The starting design was an 82-residue minibinder that laid two helices, with nearby loops and a strand, against a two-component system response regulator from Hyphomicrobiales.

Target sequence: MKPLVLICSRNPDLFLLFSHILVAEGFRARLVDESSLIESVKGPSVLCILLDTENNASEALHLCGLVKENRASAHVPLVALTPAGDQDGYLDLLKAGVDECLVRPISPARILGYLKALVAERRHGGGLDIERKENFQVWDLDVEAAKRLIRYRGQEMQLGPIEFKLLCRLLDAPGRVFSRAELIEAGWPPNYYVQPRTVDVHMGRLRRLLEQMTGRSIIRTIRSTGYAVEFS

Starting binder sequence: MKIVKMRATFKEFYEKYLELMKEPGDEVKIIVSVSTEIDKMKIDSFAESFDENVKKIKNSDRETTYTIPYAGKNWIIIVKLN

Structure prediction before any mutation:
């Protein structure tokens, strides 16, 4: 089944343009709104959700909340298409749980590159060179890379793509402090511009998720240097 | 069944579709007349984006009917080029 991209947009020409481009590249595209989003995201082969936030940023924040509050959809990558120059809206969407923000005008190549990377990650178990197959354990965390799944003492959680890559990088060397640059390199494709604040938002989300799961504060911020996992 | 008749561009049709999606009810029929072949092509492309769920009946060179079961509703979209 071809990967399905759900598109939420009030812009008809943007919807048709992306739909045609996606179909030409081997994806499926489907329009959703608030009333259809949660049911549609449960469908087979859903790869990600694209939210067009132009002229409706508050609706986009609301929809992000609906997706991330529901366990059936919280793991689905959520990409916001944001207008240029709206720095506060950009950061608000990241804080609300959006996995990636792309600033308009967006080239088709940029969107396709992101989607193709998501497809490649599903085939190869996430991460650029984390192919397949590695299930591993660090401390009391069991990791199933192919599903972005972590388990802690009988509880399990599926992480979003960026949080999963960041966690795996930290778990490569527990106790080591990873710089923001190292974390950007792990979480995003090469030559992909990422603001340092974006890393901090994703790390905050990962910290909260792990605290909810484990009851412990296992991600440490080392001021002006970076981040580490510590299991003490 | 809710029935909407409109003369519209693709943009106006799209906005009405989104409005109707939010309304209660499980059957919606939209009869849309467009003035240009471009607008008809855009509505045709929109309807066909629902993939395997779409039943298409070409009534003439200028009129097509789509039946789309989607999101708990049965949509009937009749697009006419005038």
């Amino acid at each position: 089944m071809k990967p399905l991209v759900l598109i939420c947009s009030r812009n008809p020409d943007l919807f048709l343009l992306f739909s045609h481009i996606l179909v030409a590249e081997g994806f499926r595209a489907r329009l959703v709104d608030e009333s259809s989003l949660i049911e549609s995201v449960k469908g087979p082969s859903v790869l990600c959700i694209l939210l067009d936030t132009e002229n409706n940023a508050s609706e986009a924040l609301h929809l992000c909340g609906l997706v991330k509050e529901n366990r059936a959809s919280a793991h689905v990558p959520l990409v916001a298409l944001t207008p240029a120059g709206d720095q506060d809206g950009y950061l608000d969407l990241l804080k609300a749980g959006v996995d990636e923000c792309l600033v308009r005008p967006i080239s088709p190549a940029r969107i396709l590159g992101y989607l193709k990377a998501l497809v490649a990650e599903r085939r190869h178990g996430g991460g650029l060179d984390i192919e397949r197959k590695e299930n591993f354990q660090v401390w009391d965390l069991d990791v199933e890379a192919a599903k972005r799944l972590i388990r802690y003492r009988g509880q399990e959680m599926q992480l979003g793509p960026i949080e999963f890559k960041l966690l795996c990088r930290l778990l490569d060397a527990p106790g080591r402090v990873f710089s923001r640059a190292e974390l950007i390199e792990a979480g995003w494709p090469p030559n992909y511009y990422v603001q340092p604040r974006t890393v901090d938002v994703h790390m905050g989300r990962l910290r909260r998720l792990l605290e909810q799961m484990t009851g412990r504060s296992i991600i440490r911020t080392i001021r002006s240097t970076g981040y580490a996992v510590e299991f003490s | 069944m809710k029935i909407v008749k409109m003369r519209a561009t693709f943009k106006e049709f799209y906005e009405k579709y989104l409005e109707l999606m939010k309304e209660p009810g499980d059957e919606v029929k939209i009869i849309v007349s467009v003035s240009t072949e471009i607008d008809k092509m855009k509505i045709d492309s929109f309807a066909e984006s629902f993939d395997e769920n779409v039943k298409k009946i070409k009534n003439s060179d200028r009129e097509t009917t789509y039946t789309i079961p989607y999101a708990g509703k049965n949509w009937i979209i009749i697009v006419k080029l005038n």

On the binder's first helix, F10 and Y14 covered a largely nonpolar patch formed by the target's P12, F15, L16 and L31. From the second helix, F46 joined them against target F15 and L31. Charges lined the edges, where binder K42 paired with target D13, and the binder's D51 and E52 faced the target's R28 and R30.

All structures and binding outcomes here were computed, and none was tested by experiment. Each step made one change to the template, meaning the best design up to that point, and was judged against it.

## Step 1: Position 17

Changing Y to I at position 17 was predicted to boost binding. On the first helix, the tyrosine had rested against target L31, which the isoleucine only grazed. However, binder M21, a turn along the helix, gained contacts with target L31 and V32, so removing the bulky ring may have let a neighbour settle closer. I17 entered the template.

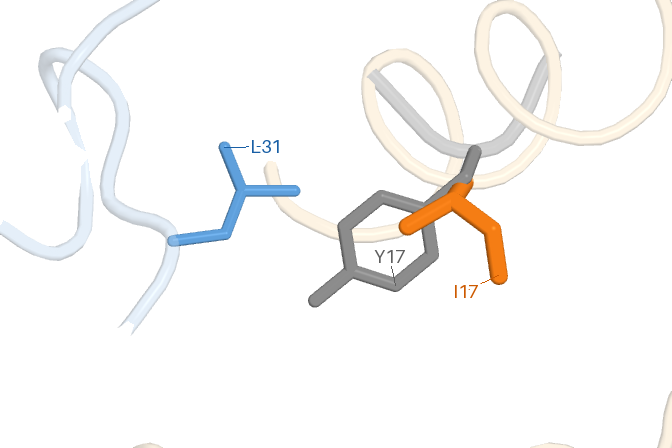
Y to I at position 17 beside target L31, with the old side chain in gray, the new one in orange and target residues in blue. Here and below, any dashes link polar atoms that lie close in one sampled model; the discussion ignores those that don't recur across predictions.

## Step 2: Position 10

With F to I at position 10, computed binding went down. The phenylalanine had spanned target P12 and L16, whereas the isoleucine reached only P12, and binder K11 lost its own contact with that proline. Nonpolar character alone was apparently not enough without the ring's reach. F10 stayed.

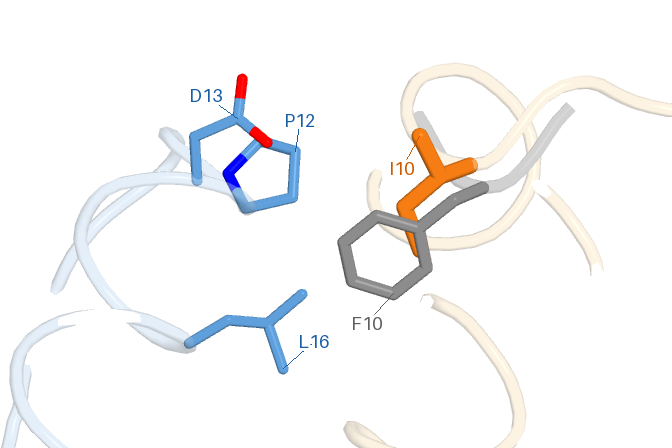
F to I at position 10, with target P12, D13 and L16.

## Step 3: Position 57

The change of I to T at position 57 left the modelled interaction about the same. Neither side chain at this site on the third strand made lasting contact with the target, which probably explains the indifference. The template kept I57.

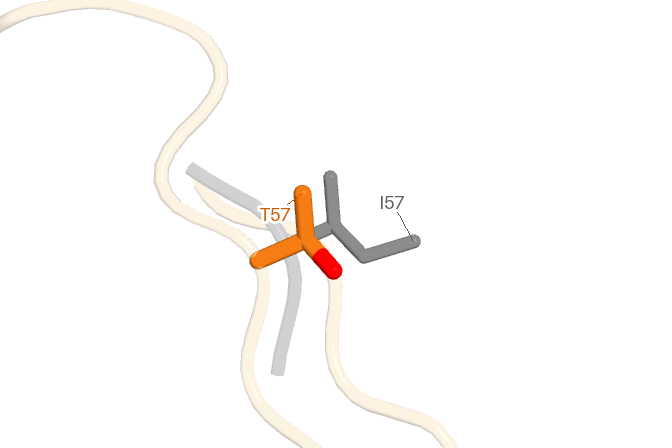
I to T at position 57, with no target residue near enough to be drawn.

## Step 4: Position 14

After Y to F at position 14, the design was predicted to bind more weakly. The ring still lay among target R10, N11, P12, F15 and L31, but the hydrogen bond to the backbone of target S9 was gone. Since the two side chains differ only by a hydroxyl, the comparison suggests that this bond contributed in its own right. Y14 was retained.

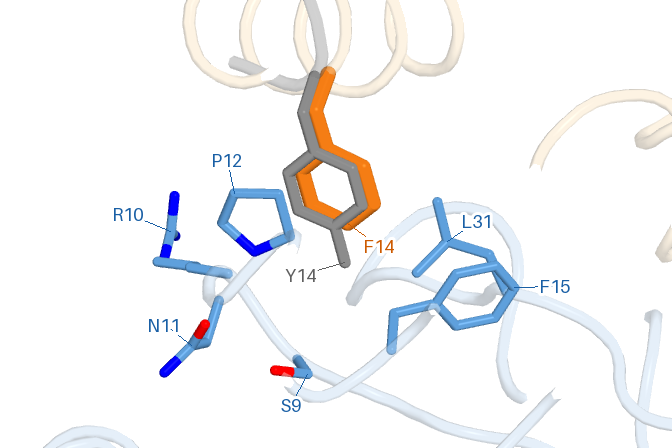
Y to F at position 14, among target S9, R10, N11, P12, F15 and L31.

## Step 5: Position 46

Computed binding went down sharply on changing F to R at position 46. The phenylalanine had pressed against target F15 and L31 from the second helix. The arginine variant could not be placed reliably on the target, so its contacts were unknown. A likely cause is the cost of burying a charge against nonpolar side chains that cannot replace the water it gives up. The change was dropped.

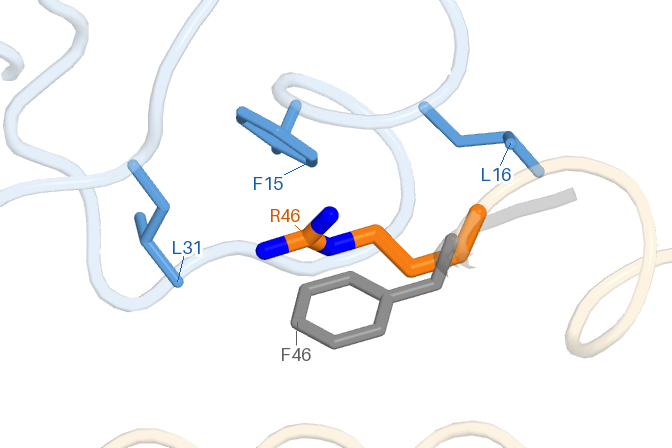
F to R at position 46, with target F15, L16 and L31.

## Step 6: Position 10

Changing F to P at position 10 was predicted to diminish binding greatly. Where the phenylalanine had covered target P12 and L16, the proline gave no dependable arrangement of the complex. Proline lacks both the ring's reach and a backbone amide hydrogen, so it may have disturbed the first helix as well as giving up the packing. F10 again remained.

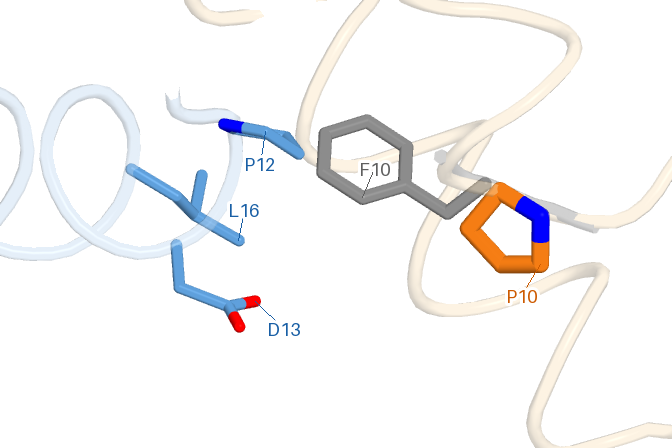
F to P at position 10, near target P12, D13 and L16.

## Step 7: Position 74

Predicted binding was essentially unchanged by N to E at position 74. This site on the fifth strand had no persistent target contact in either form, so the added charge presumably found nothing to attract or repel. The change was not carried forward.

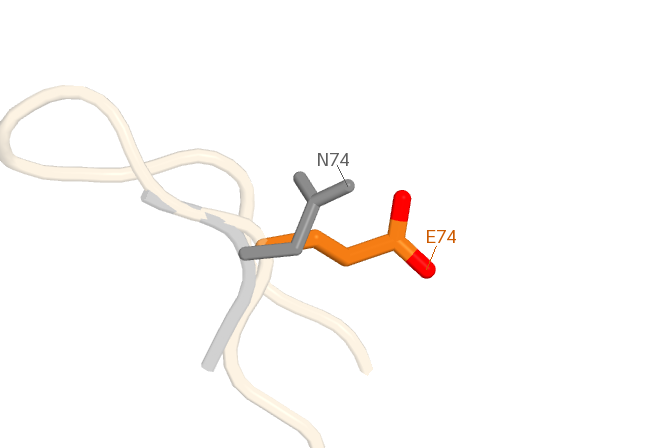
N to E at position 74, too far from the target for any of its residues to appear.

## Step 8: Position 17

The modelled interaction got weaker with I to L at position 17. Both isomers merely brushed target L31, and the contacts did not explain the difference. I17 stayed in the template.

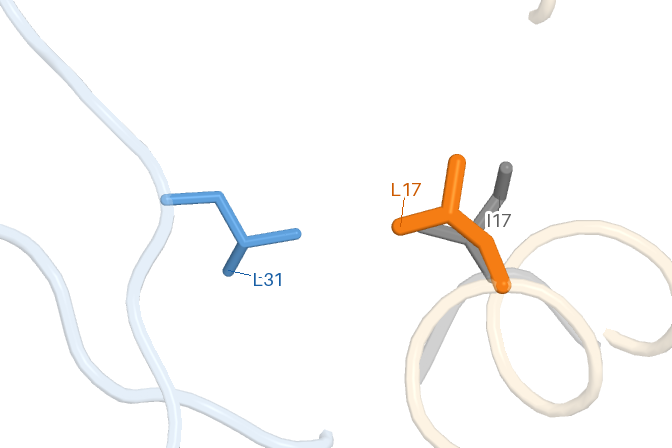
I to L at position 17, next to target L31.

## Step 9: Position 70

A change of Y to N at position 70 gave a design predicted to bind more tightly. On the fourth strand, the asparagine kept the tyrosine's hydrogen bond to the backbone of target L31 while giving up its contact with target R30.

Around it, binder F50 formed a backbone-to-backbone hydrogen bond with target L31, binder S49 a hydrogen bond with target S19, and binder E52 a salt bridge with target R30, although binder L18 lost a contact with target L31. The smaller side chain may have let the second helix and the loop after it close in on the target. N70 joined I17 in the template.

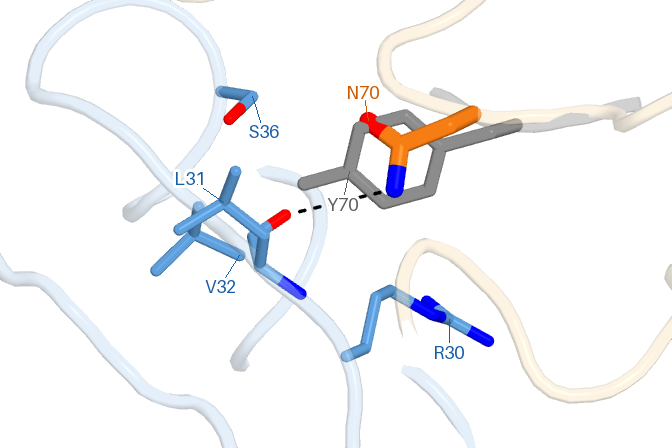
Y to N at position 70, with target R30, L31, V32 and S36.

## Step 10: Position 18

With L to Q at position 18, the modelled interaction got much weaker. The leucine, on the first helix, had leaned on target R10, and the glutamine exchanged that contact for a hydrogen bond to the backbone of target S9. Arginine has a hydrocarbon stem that suits a nonpolar partner, and the new bond may not have repaid the lost packing and the cost of stripping water from an amide. L18 was kept.

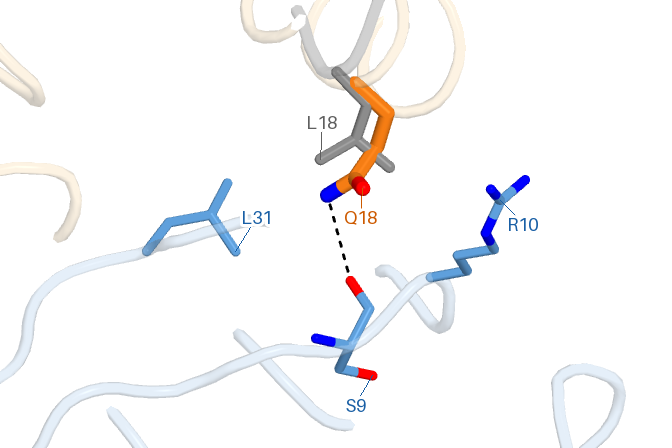
L to Q at position 18, with target S9, R10 and L31.

## Step 11: Position 45

Computed binding went up after S to Q at position 45. From the second helix, the serine had scarcely reached target L16. The glutamine lay against that residue and hydrogen-bonded to its backbone. Its extra length seems to have bridged a gap, adding a polar bond together with packing, whereas at position 18 one had replaced the other. Q45 became part of the template.

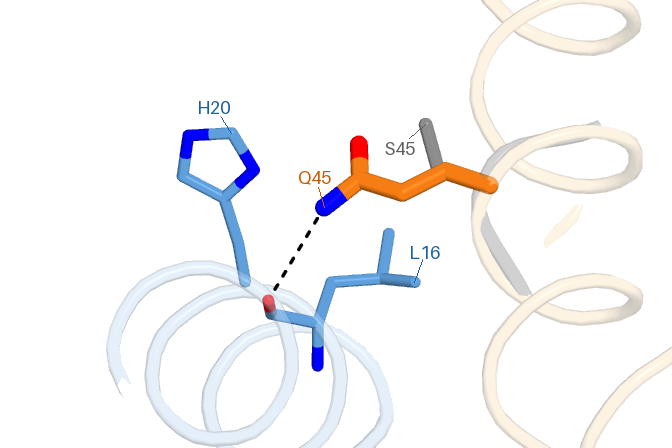
S to Q at position 45, beside target L16 and H20.

## Step 12: Position 49

The change of S to M at position 49 was predicted to diminish binding. The methionine preserved the serine's contact with target F15 and also rested on target S19, while binder L18 regained target L31. But binder F50 lost its backbone bond to target L31, and binder D51 lost both its packing and its salt bridge with target R30. The larger side chain may have propped the end of the second helix away from the surface. S49 stayed.

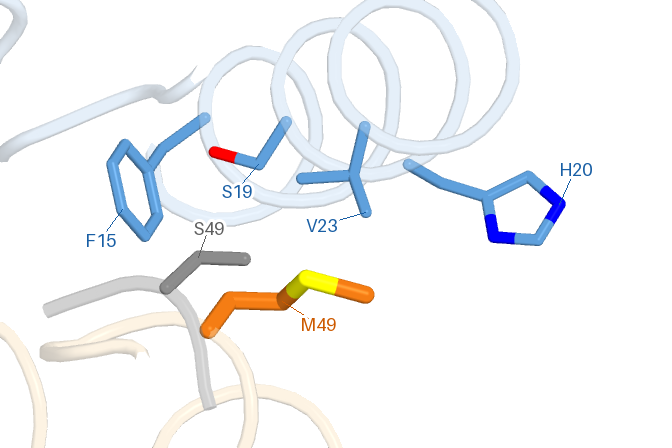
S to M at position 49, with target F15, S19, H20 and V23.

## Step 13: Position 11

The variant with K to W at position 11 was predicted to bind more weakly. The lysine on the first helix had touched target P12. The tryptophan did too, and added contact with target N11 and a hydrogen bond to target D13. Across the interface, however, binder E52 lost its salt bridge with target R30, suggesting that the local gains came with a less favorable overall fit. The template kept K11.

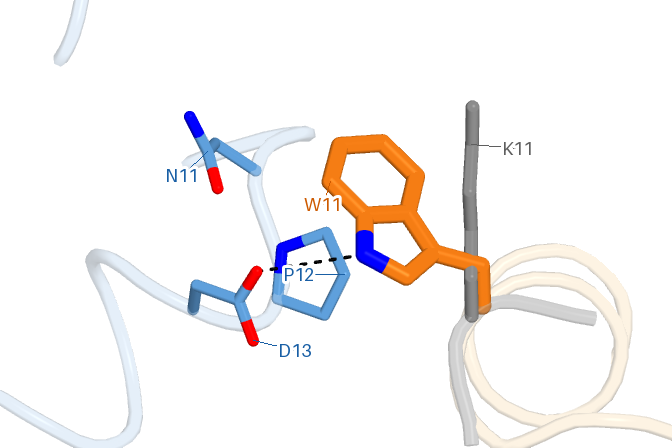
K to W at position 11, near target N11, P12 and D13.

## Step 14: Position 71

On changing A to G at position 71, computed binding went down. The alanine in this loop had only skimmed target S36, and the glycine held no lasting contact. Binder L18 picked up target L31, but binder S49 parted from target F15, F50 lost its backbone bond to target L31, and D51 no longer lay against target R30. Glycine's flexibility may have loosened a loop that helped seat this side of the binder. A71 was retained.

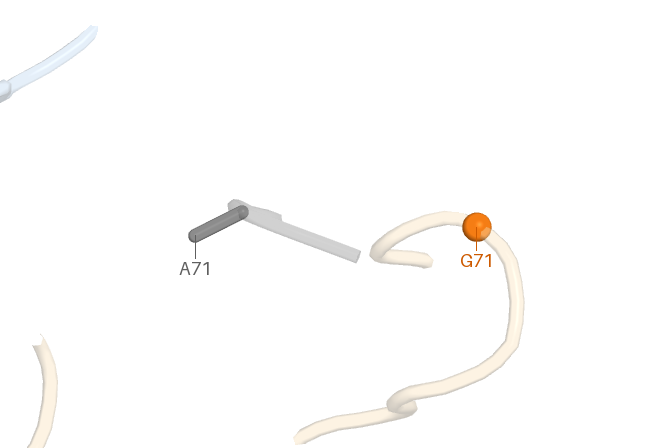
A to G at position 71, with the old binder overlaid on the new pose and no target residue close enough to draw.

## Step 15: Position 70

Changing N to D at position 70 made the modelled interaction weaker. The aspartate formed a salt bridge with target R30 in place of the hydrogen bond to the backbone of target L31. Binder F50 also lost its bond and packing with L31, and binder S49 its contact with target F15, though binder L18 gained contact with L31. Tyrosine and asparagine side chains can both donate a hydrogen bond and a charged aspartate cannot, which may be why it turned to the arginine. N70 remained.

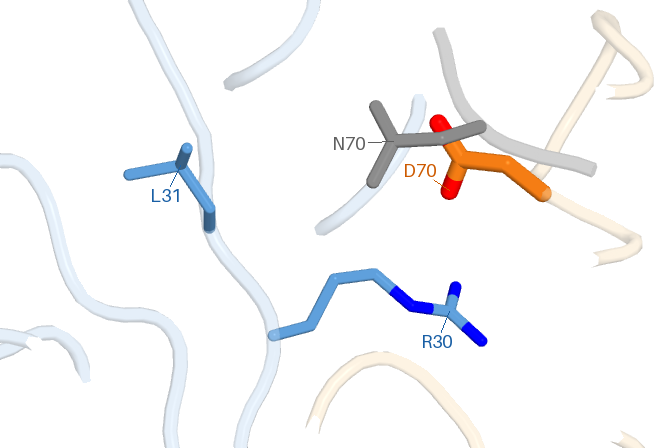
N to D at position 70, with target R30 and L31.

## Step 16: Position 45

The change of Q to I at position 45 was predicted to diminish binding. The isoleucine still met target L16 and also reached target H20, but its side chain could not hydrogen-bond to the L16 backbone. Of the three residues tried here, only glutamine made that bond, which plausibly accounts for its advantage. Q45 was kept.

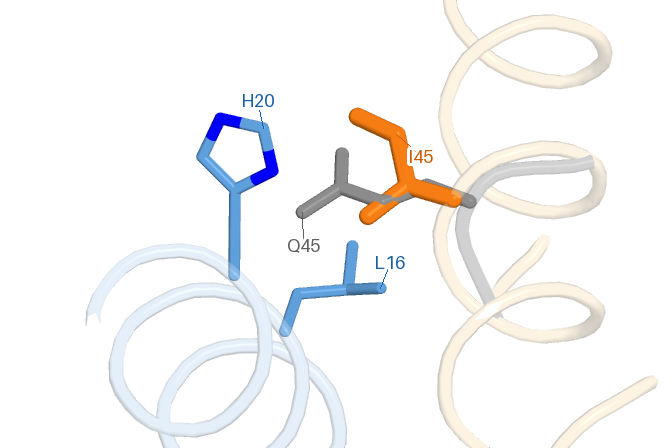
Q to I at position 45, beside target L16 and H20.

## The final design

The best design overall carried Y to I at position 17, S to Q at position 45 and Y to N at position 70. It was predicted to bind far more tightly than the start, and its interface was modelled with confidence.

Final binder sequence: MKIVKMRATFKEFYEKILELMKEPGDEVKIIVSVSTEIDKMKIDQFAESFDENVKKIKNSDRETTYTIPNAGKNWIIIVKLN

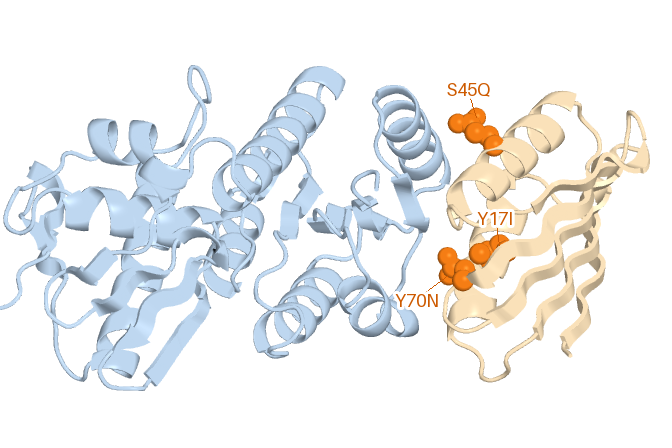
The whole final complex, with the target in pale blue, the binder in pale orange and the side chains that differ from the start as orange spheres.

## What this target wants from a binder

The predictions favored aromatic cover for the target's P12, F15, L16 and L31, supplied by phenylalanines at binder positions 10 and 46 and a tyrosine at 14, with a nonpolar leucine at 18 against target R10. They also favored hydrogen bonds to the target's backbone, from binder Y14 to S9, from Q45 to L16, and from N70 and the main chain of F50 to L31. At the rim, binder K42 paired with target D13, and the acidic D51 and E52 loop with target R28 and R30, although those binder positions were never varied.

Compact side chains did best at several supporting sites on the binder: isoleucine at 17, serine at 49 and asparagine at 70. The predictions disfavored isoleucine or proline at 10, arginine at 46, glutamine at 18, glycine at 71, aspartate at 70, and the bulkier residues tried at 11 and 49. A new contact generally failed to improve computed binding when it came at the expense of an existing backbone bond or salt bridge.